The target was a LysR family transcriptional regulator from Gammaproteobacteria.

Target sequence: MKTDLNDLYYFVKVVQHGGFASASREIDIPKSKLSRRILLLEERLGVRLINRNTRQFDVTELGREYYHQCQNMILGAEAAQQVIERNQAEPCGAV

Starting nanobody, numbered sequentially along the chain: QVQLVESGGGSVQPGGSLRLSCVVSGYTFSDLYIGWFRQVPGKGLEWVSGIEPSSGSTYYADSVKGRFTISQDNAKNTVYLQMNSLKPEDTAMYYCAALSFRSRGRIFDNYWGKGTQVTVSS

Computed backbone of the complex, before any changes:
């Protein structure tokens, strides 16, 4: 209710892949949506996470701290999903 | 339809313990990733711990490792957070949340409880 965890996911992926275009390709979400959702997240938090006044992709100091906090959550969630998938899949043959 | 109901919050002195509960209904419990988040007024949301019910795999934020233990009772569709060695810094509204993964790397559904207050003060 209070926070859409997809916005944290989008932020983590944009930082992880070093830009909006890279993240857009990796998670198949339009670049304009990523930018809008992260802007809304920043407004909700009252801070800037990504510097938009530079030609290069650049994360603020607060953005790096928030990324670290969110990364653990997202990595844990993705790892949990992989465990479900691995438990259903058979190992490959003679490897 | 999905409901998460937290309980077990309260006031405790530093060094004390509390056990939070989150009862999940309206969805297949084993298909969820369930986690605890906390928020101090005027601060951002912090992830605390998570559990995947089908495998029992557990995950913790660095700030709570060794002090908090997440666990489950699948027969009751319930996740617990045992909080030991509580510090004033642990004072927050604690929320239970569930994530349902529908599409890899794209969008997941997320469901929130209403929260339970934990206060650690002398």
């Amino acid at each position: 209710m209070k926070t859409d965890l997809n916005d944290l996911y989008y932020f983590v992926k944009v930082v992880q892949h070093g830009g909006f275009a890279s993240a857009s390709r990796e998670i198949d979400i339009p670049k304009s949506k990523l930018s809008r959702r992260i802007l809304l997240l920043e407004e909700r938090l009252g801070v800037r996470l990504i510097n938009r006044n530079t030609r290069q992709f650049d994360v603020t100091e607060l953005g790096r701290e928030y990324y670290h906090q969110c990364q653990n959550m997202i990595l844990g969630a993705e790892a949990a999903q992989q465990v479900i998938e691995r438990n259903q899949a058979e190992p490959c043959g003679a490897v | 339809q999905v409901q998460l109901v937290e309980s077990g919050g309260g006031s405790v002195q530093p060094g004390g313990s509390l056990r939070l509960s989150c009862v999940v209904s309206g969805y297949t419990f084993s298909d969820l990733y369930i986690g605890w988040f906390r928020q101090v007024p005027g601060k951002g949301l912090e992830w605390v711990s998570g559990i995947e019910p089908s495998s029992g795999s557990t995950y913790y934020a660095d700030s709570v490792k060794g002090r908090f233990t997440i666990s489950q009772d699948n027969a009751k569709n319930t996740v617990y957070l045992q909080m030991n060695s509580l510090k004033p810094e642990d004072t927050a509204m604690y929320y239970c949340a569930a994530l349902s993964f529908r599409s890899r790397g794209r969008i997941f559904d997320n469901y929130w409880g209403k929260g339970t207050q934990v206060t650690v003060s002398s």

All structures, and all judgments of whether a change helped, hurt or preserved binding, were computed rather than measured.

## Mutant 1: Y33Q

Against the target, Y33Q made for a worse predicted binder. In the starting design, the first baseline, Y33 of CDR1 lay against target G76, A77 and A80. Such small residues leave a flat, nonpolar patch on a helix, which a broad ring can cover and a flexible, polar glutamine probably cannot. The mutant could not be placed reliably on the target, and Y33 stayed.

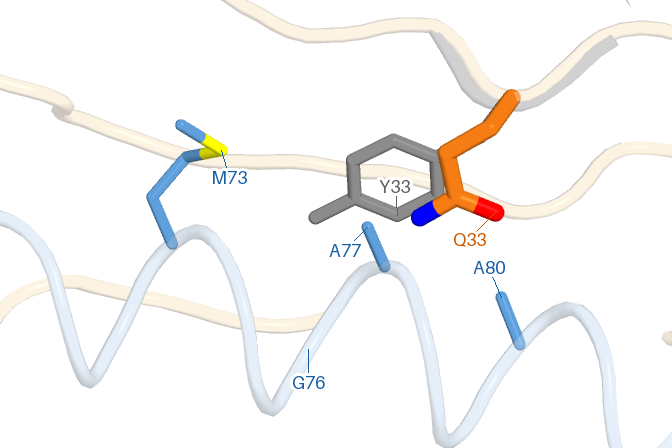
Y33Q laid onto the earlier design's pose, with the old side chain gray, the new one orange and target M73, G76, A77 and A80 blue. Each close-up shows one of several predicted models, with close polar atoms joined by dashes; the description keeps to bonds found in a majority of the models.

## Mutant 2: Y33H

Predicted engagement of the target by the Y33H mutant waned, and the baseline stood. Histidine kept a ring at this position, but a smaller and more polar one. The binding geometry was again uncertain, suggesting that a ring alone was not enough for the target's glycine and alanine patch.

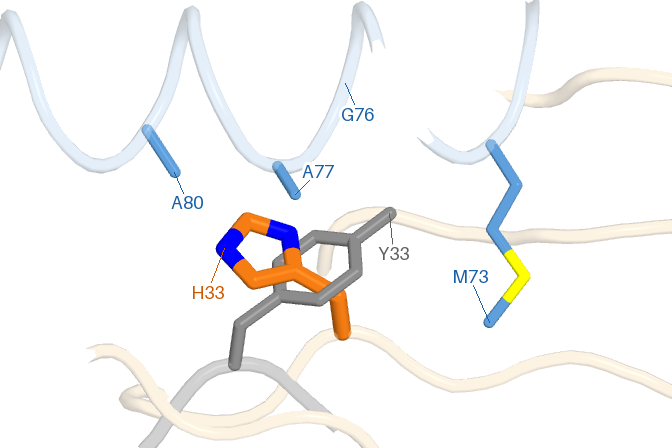
Y33H beside target M73, G76, A77 and A80.

## Mutant 3: Y33F

As a variant of the baseline, Y33F was predicted to be a stronger binder. Phenylalanine kept the contacts with target G76, A77 and A80 and added M73, while binder D31 came to rest on target I84. The result suggested that the large hydrophobic ring did the useful work and that the hydroxyl was dispensable. This mutant became the baseline.

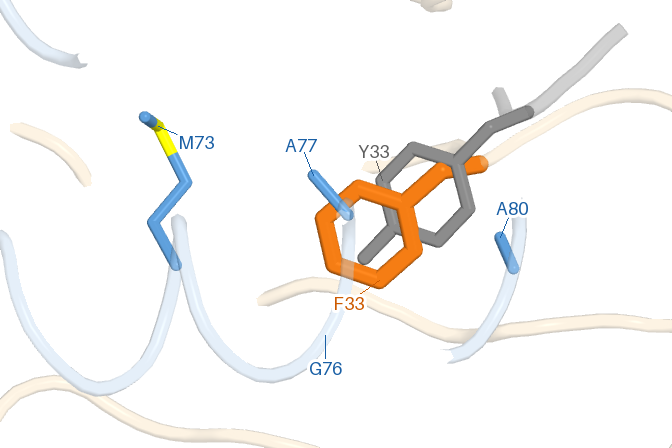
Y33F beside target M73, G76, A77 and A80.

## Mutant 4: I34V/E52I/R106S

Under I34V/E52I/R106S, predicted affinity moved upward, and all three changes were carried forward. In CDR2, E52 had touched target A80, whereas I52 covered A79 as well. Position 34 in CDR1 made no consistent contact before or after. In CDR3, R106 had also lacked a consistent partner, and S106 only grazed target N6 and Y10. Binder W112 lost its hydrogen bond to the target's T3 backbone.

Replacing a charge with a hydrocarbon beside alanines was a plausible source of the gain, but no change was tested alone.

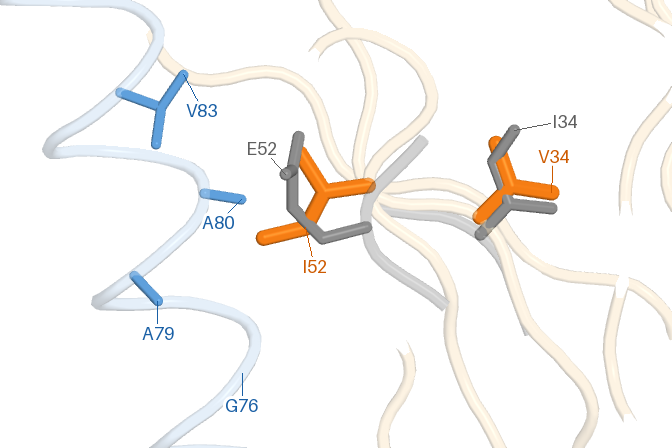
E52I and I34V with target G76, A79, A80 and V83.

## Mutant 5: L32Y

L32Y made for a worse binder in the prediction and was dropped. Leucine and tyrosine alike only brushed target I84 from this CDR1 position, so the larger ring added no packing. Elsewhere, binder N110 gained a hydrogen bond to target D4. These contacts did not explain the loss.

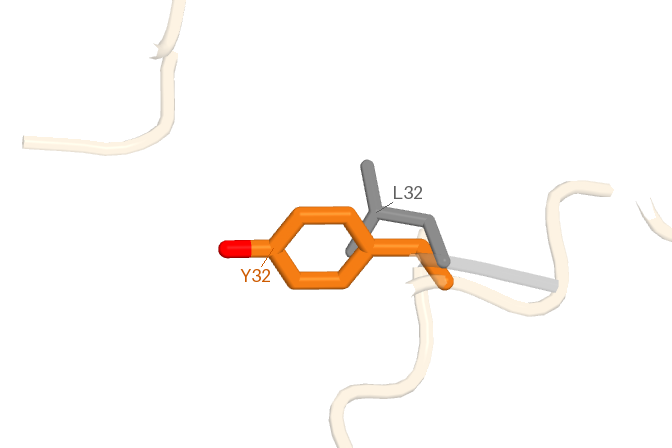
L32Y, with no target residue near enough to be drawn.

## Mutant 6: F33Q/Y59R/S106I

With F33Q/Y59R/S106I, predicted engagement of the target fell sharply, and the baseline was kept. The changes removed both the F33 ring from target G76, A77 and A80 and the CDR2 ring of Y59 from G76, while S106 had been only marginally involved. No dependable model of the complex emerged. Glutamine at 33 had already been unfavorable alone, making it a likely contributor.

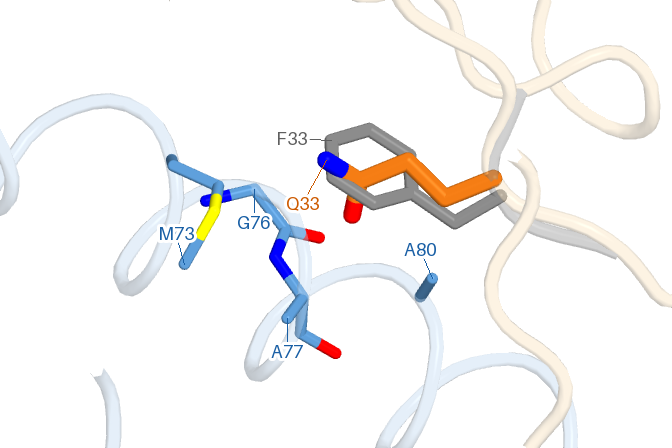
F33Q beside target M73, G76, A77 and A80.

## Mutant 7: I107Y

I107Y was predicted to bind about as well as the baseline and was not adopted. In CDR3, tyrosine skimmed target N6 and Y10 just as isoleucine had, so extra bulk found no new surface. The hydrogen bond from binder W112 to the target's T3 backbone returned, without evident benefit.

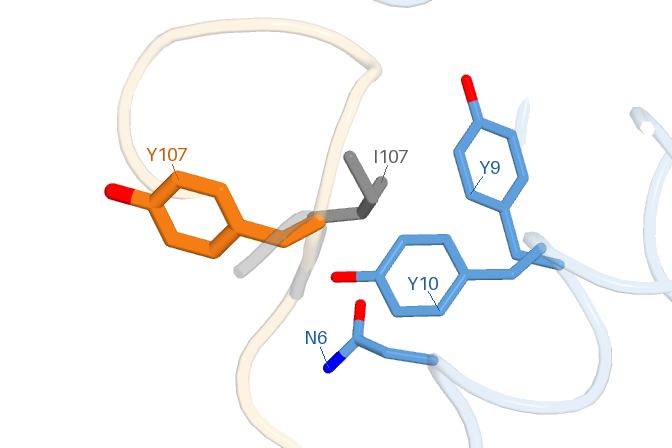
I107Y beside target N6, Y9 and Y10.

## Mutant 8: I107K

Under I107K, computed affinity rose, and this mutant became the baseline. Where isoleucine had made only glancing contact, K107 packed against target Y9, hydrogen bonded to Q81 and used its backbone to bond to N6. Lysine's long hydrocarbon stem can lie along an aromatic ring while its amino group reaches a polar partner, which probably suited this site.

The bond from binder W112 to target T3 also returned, but it had done so with I107Y too, making it a less likely explanation.

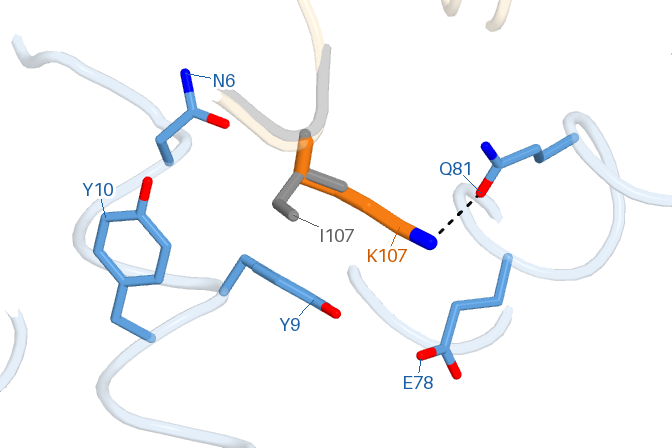
I107K beside target N6, Y9, Y10, E78 and Q81.

## Mutant 9: Y59L/G105Q/N110Y

Y59L/G105Q/N110Y made for a much worse predicted binder and was discarded. L59 only grazed target N72 and G76, where tyrosine had packed on G76. In CDR3, Q105 lost glycine's backbone hydrogen bond to target K33 and brushed I29 instead. N110 had hydrogen bonded to target D4 and the backbone of L5; Y110 still touched both but lost the bond to L5.

Binder F101, S106 and F108 picked up target Y9, I27 and I74, respectively. However, binder F33 left target A80, F101 left A77, and Y60 lost its backbone bond to N72. The interface appeared to have shifted, and no single change could be blamed.

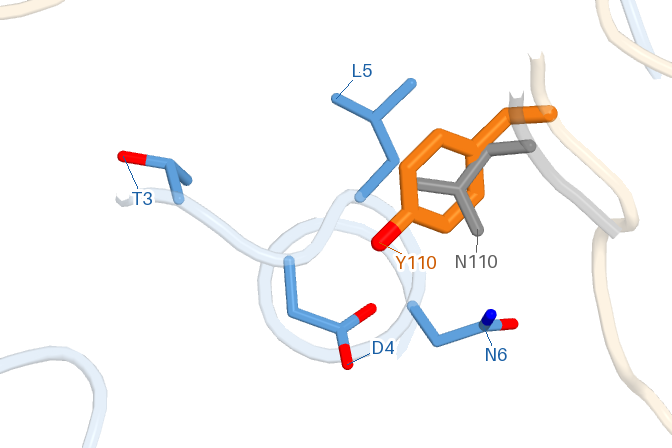
N110Y beside target T3, D4, L5 and N6.

## Mutant 10: N110I

Predicted engagement by the N110I mutant dropped steeply, so N110 stayed. Isoleucine has no side-chain groups with which to replace asparagine's hydrogen bonds to target D4 and the L5 backbone. Although the mutant gave no trustworthy pose, the result suggested that the start of this target helix needed a compact polar partner.

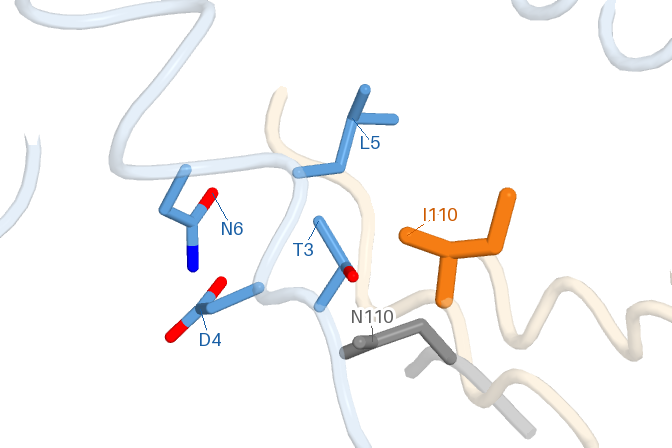
N110I beside target T3, D4, L5 and N6.

## Mutant 11: D31V

As a variant of the baseline, D31V was predicted to be a far weaker binder and was rejected. D31 in CDR1 had only lightly touched target I84 and Q88, and the mutant's placement was uncertain. Such light contacts did not account for so large a loss. Aspartate may have supported the loop's shape or suited an exposed position better than valine.

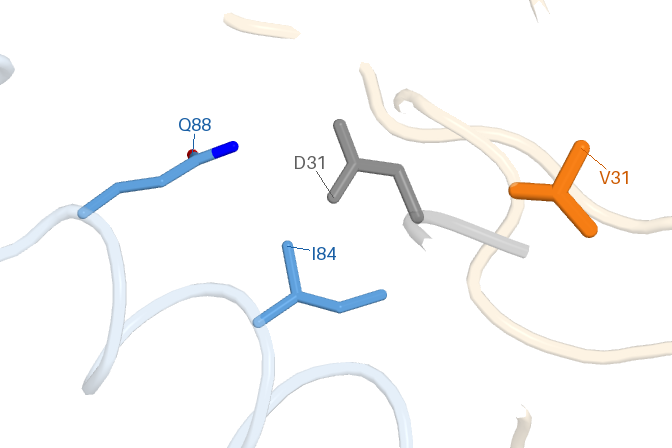
D31V laid onto the earlier design's pose, with target I84 and Q88.

## Mutant 12: Y59N

Under Y59N, predicted affinity hardly moved, and the baseline kept tyrosine. Asparagine gave up the ring's packing on target G76 but formed a hydrogen bond to the backbone of N72. One interaction seemed to compensate for the other, so this position did not strictly need an aromatic residue.

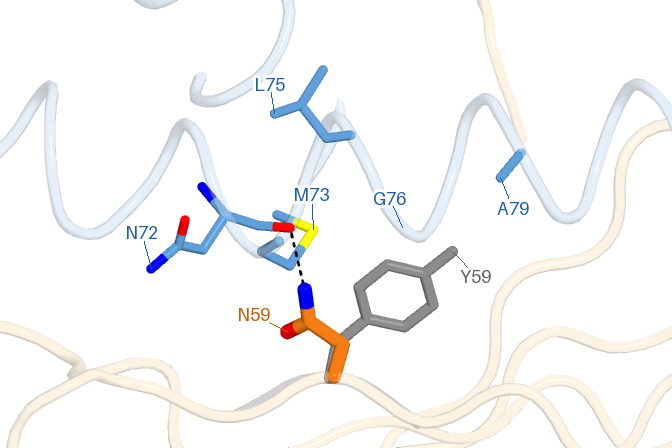
Y59N beside target N72, M73, L75, G76 and A79.

## Mutant 13: G105D

G105D left predicted binding essentially unchanged and was not retained. Glycine's backbone hydrogen bond to target K33 gave way to a faint contact, and the opposite charges formed no salt bridge. That backbone bond therefore seemed to be dispensable.

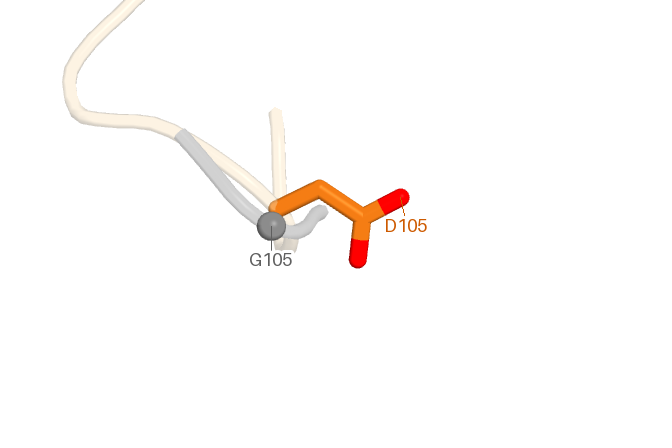
G105D, with no target residue near enough to be drawn.

## Mutant 14: F33Y/I52L/K107L

For F33Y/I52L/K107L, modelled engagement of the target weakened greatly, and the baseline stood. Y33 covered the same target patch as phenylalanine. L52 kept target A80 but traded A79 for V83. L107 preserved the backbone bond to target N6 and packed on Y9 and Y10, but could not hydrogen bond to Q81. The lost polar contact and the altered fit at 52 were both possible causes.

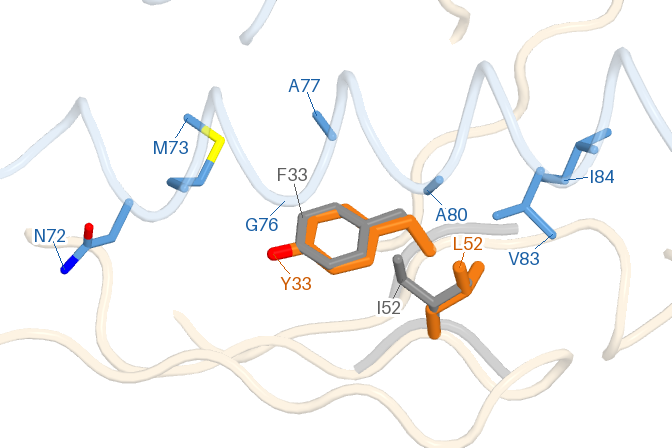
F33Y and I52L with target N72, M73, G76, A77, A80, V83 and I84.

## Mutant 15: F33Y/K107I/N110Q

F33Y/K107I/N110Q was computed to be a weaker binder than the baseline and was set aside. Y33 added a hydrogen bond to the target's M73 backbone, and Q110 reproduced asparagine's contacts. I107 lost lysine's contacts with target N6, Y9 and Q81, resting on Y10 and I29 instead. Binder Y95 gained target M1, but L99 lost L5, and W112 lost K2 and its bond to T3.

Undoing the favorable I107K change probably contributed, though the longer glutamine might also have displaced its neighbors.

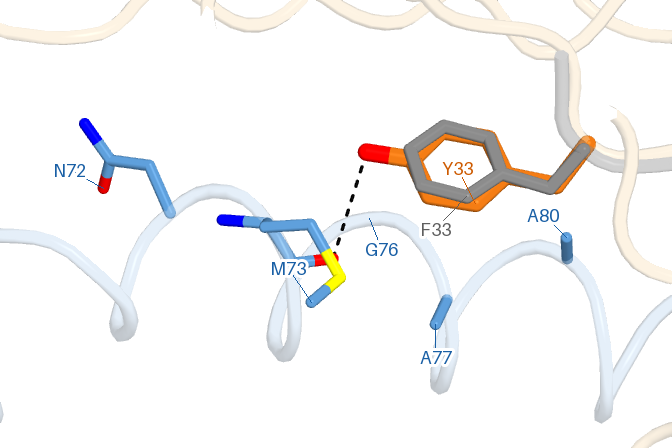
F33Y beside target N72, M73, G76, A77 and A80.

## Mutant 16: F33Y/L99T/S106E

Under F33Y/L99T/S106E, predicted affinity moved downward, leaving the baseline in place. Y33 again bonded to the target's M73 backbone. In CDR3, T99 still touched target L5, though with a smaller, more polar side chain. Unlike the barely engaged serine, E106 packed on target N6 and formed salt bridges with K33 and R37, but it also approached the negatively charged D4.

Binder Y95 and F108 gained target M1 and A77, while N110 lost its bond to the L5 backbone and W112 its packing on L5. Charge repulsion or a looser hold on L5 may have outweighed the salt bridges.

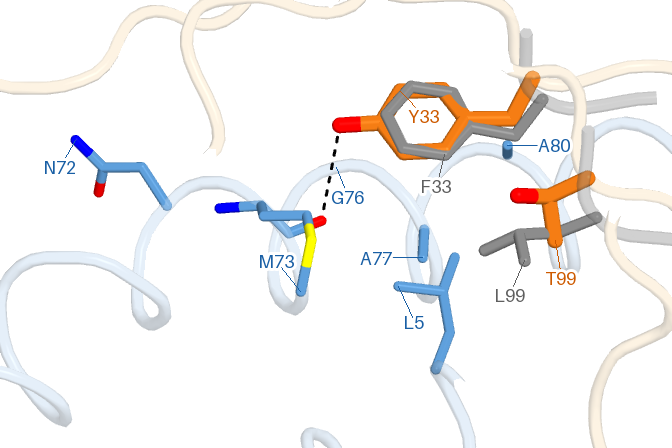
F33Y and L99T with target L5, N72, M73, G76, A77 and A80.

## Mutant 17: F33Y

F33Y alone made for about the same predicted binding, and F33 was kept. Tyrosine preserved the packing on target G76, A77 and A80, and its added hydrogen bond to the M73 backbone brought no net gain. Phenylalanine's earlier advantage thus seemed to depend on the surrounding sequence. The losses in the preceding three mutants probably involved their other changes.

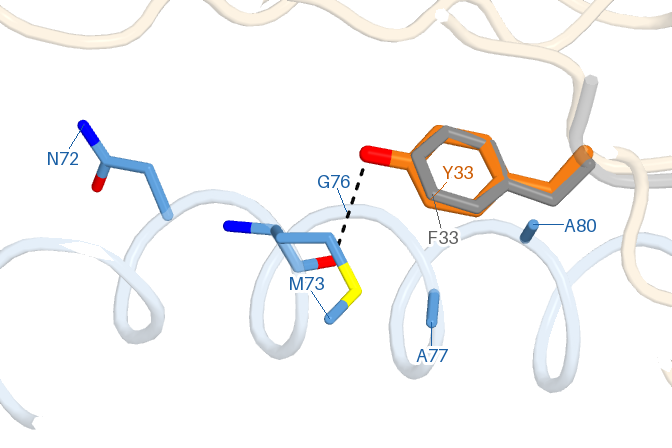
F33Y beside target N72, M73, G76, A77 and A80.

## Mutant 18: I52Y/Y59R/S106R

Predicted engagement by I52Y/Y59R/S106R declined markedly, and none of these changes was kept. Y52 touched target A80 but lost A79. R59 kept target G76 and added packing and a hydrogen bond at N72, while R106 reached Y9 and I27. Binder L45 gained target M1, but F33 lost A80, and K107 lost its Y9 packing and N6 bond. The bulky replacements may together have pushed established contacts out of place.

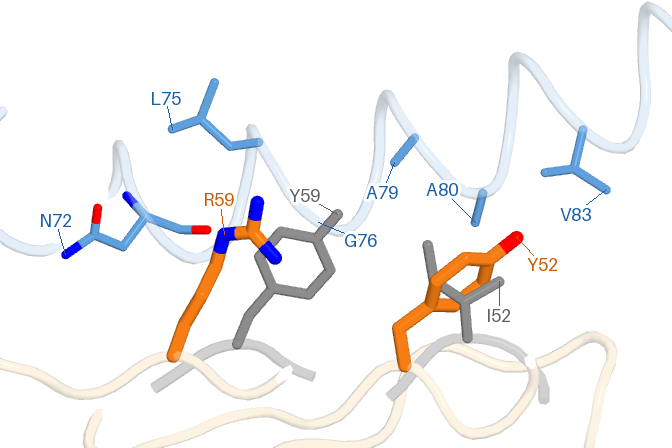
I52Y and Y59R with target N72, L75, G76, A79, A80 and V83.

## What the target wants from a binder

The best design was mutant 8, carrying Y33F/I34V/E52I/R106S/I107K. It was predicted to bind far better than the starting nanobody, with moderate confidence in the modelled interface.

Final sequence: QVQLVESGGGSVQPGGSLRLSCVVSGYTFSDLFVGWFRQVPGKGLEWVSGIIPSSGSTYYADSVKGRFTISQDNAKNTVYLQMNSLKPEDTAMYYCAALSFRSRGSKFDNYWGKGTQVTVSS

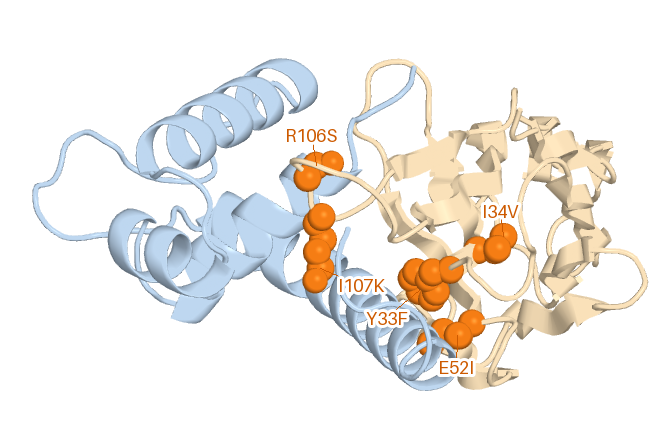
The final complex, with the target pale blue, the binder pale orange and the side chains that differ from the start as orange spheres.

Along the target helix from N72 to I84, the predictions favored hydrophobic cover. Binder position 33 needed phenylalanine or tyrosine over G76, A77 and A80. Isoleucine at 52 fitted A79 and A80, although its benefit was never isolated, and position 59 accepted tyrosine or asparagine. Binder W47 and F101, never varied, also packed along this helix.

Near the target's N-terminus, the predictions favored packing combined with hydrogen bonds. Binder F37, L99, F108 and W112 surrounded target L5, while asparagine at 110 bonded to D4 and the L5 backbone. Lysine was preferred at 107, where it linked target N6 and Y9 with Q81.

The predictions argued against glutamine or histidine at binder position 33, isoleucine at 110, tyrosine at 32 and valine at 31, even though the last two positions made little contact. New hydrogen bonds and salt bridges did not reliably improve predicted binding, particularly when established contacts were lost along the way.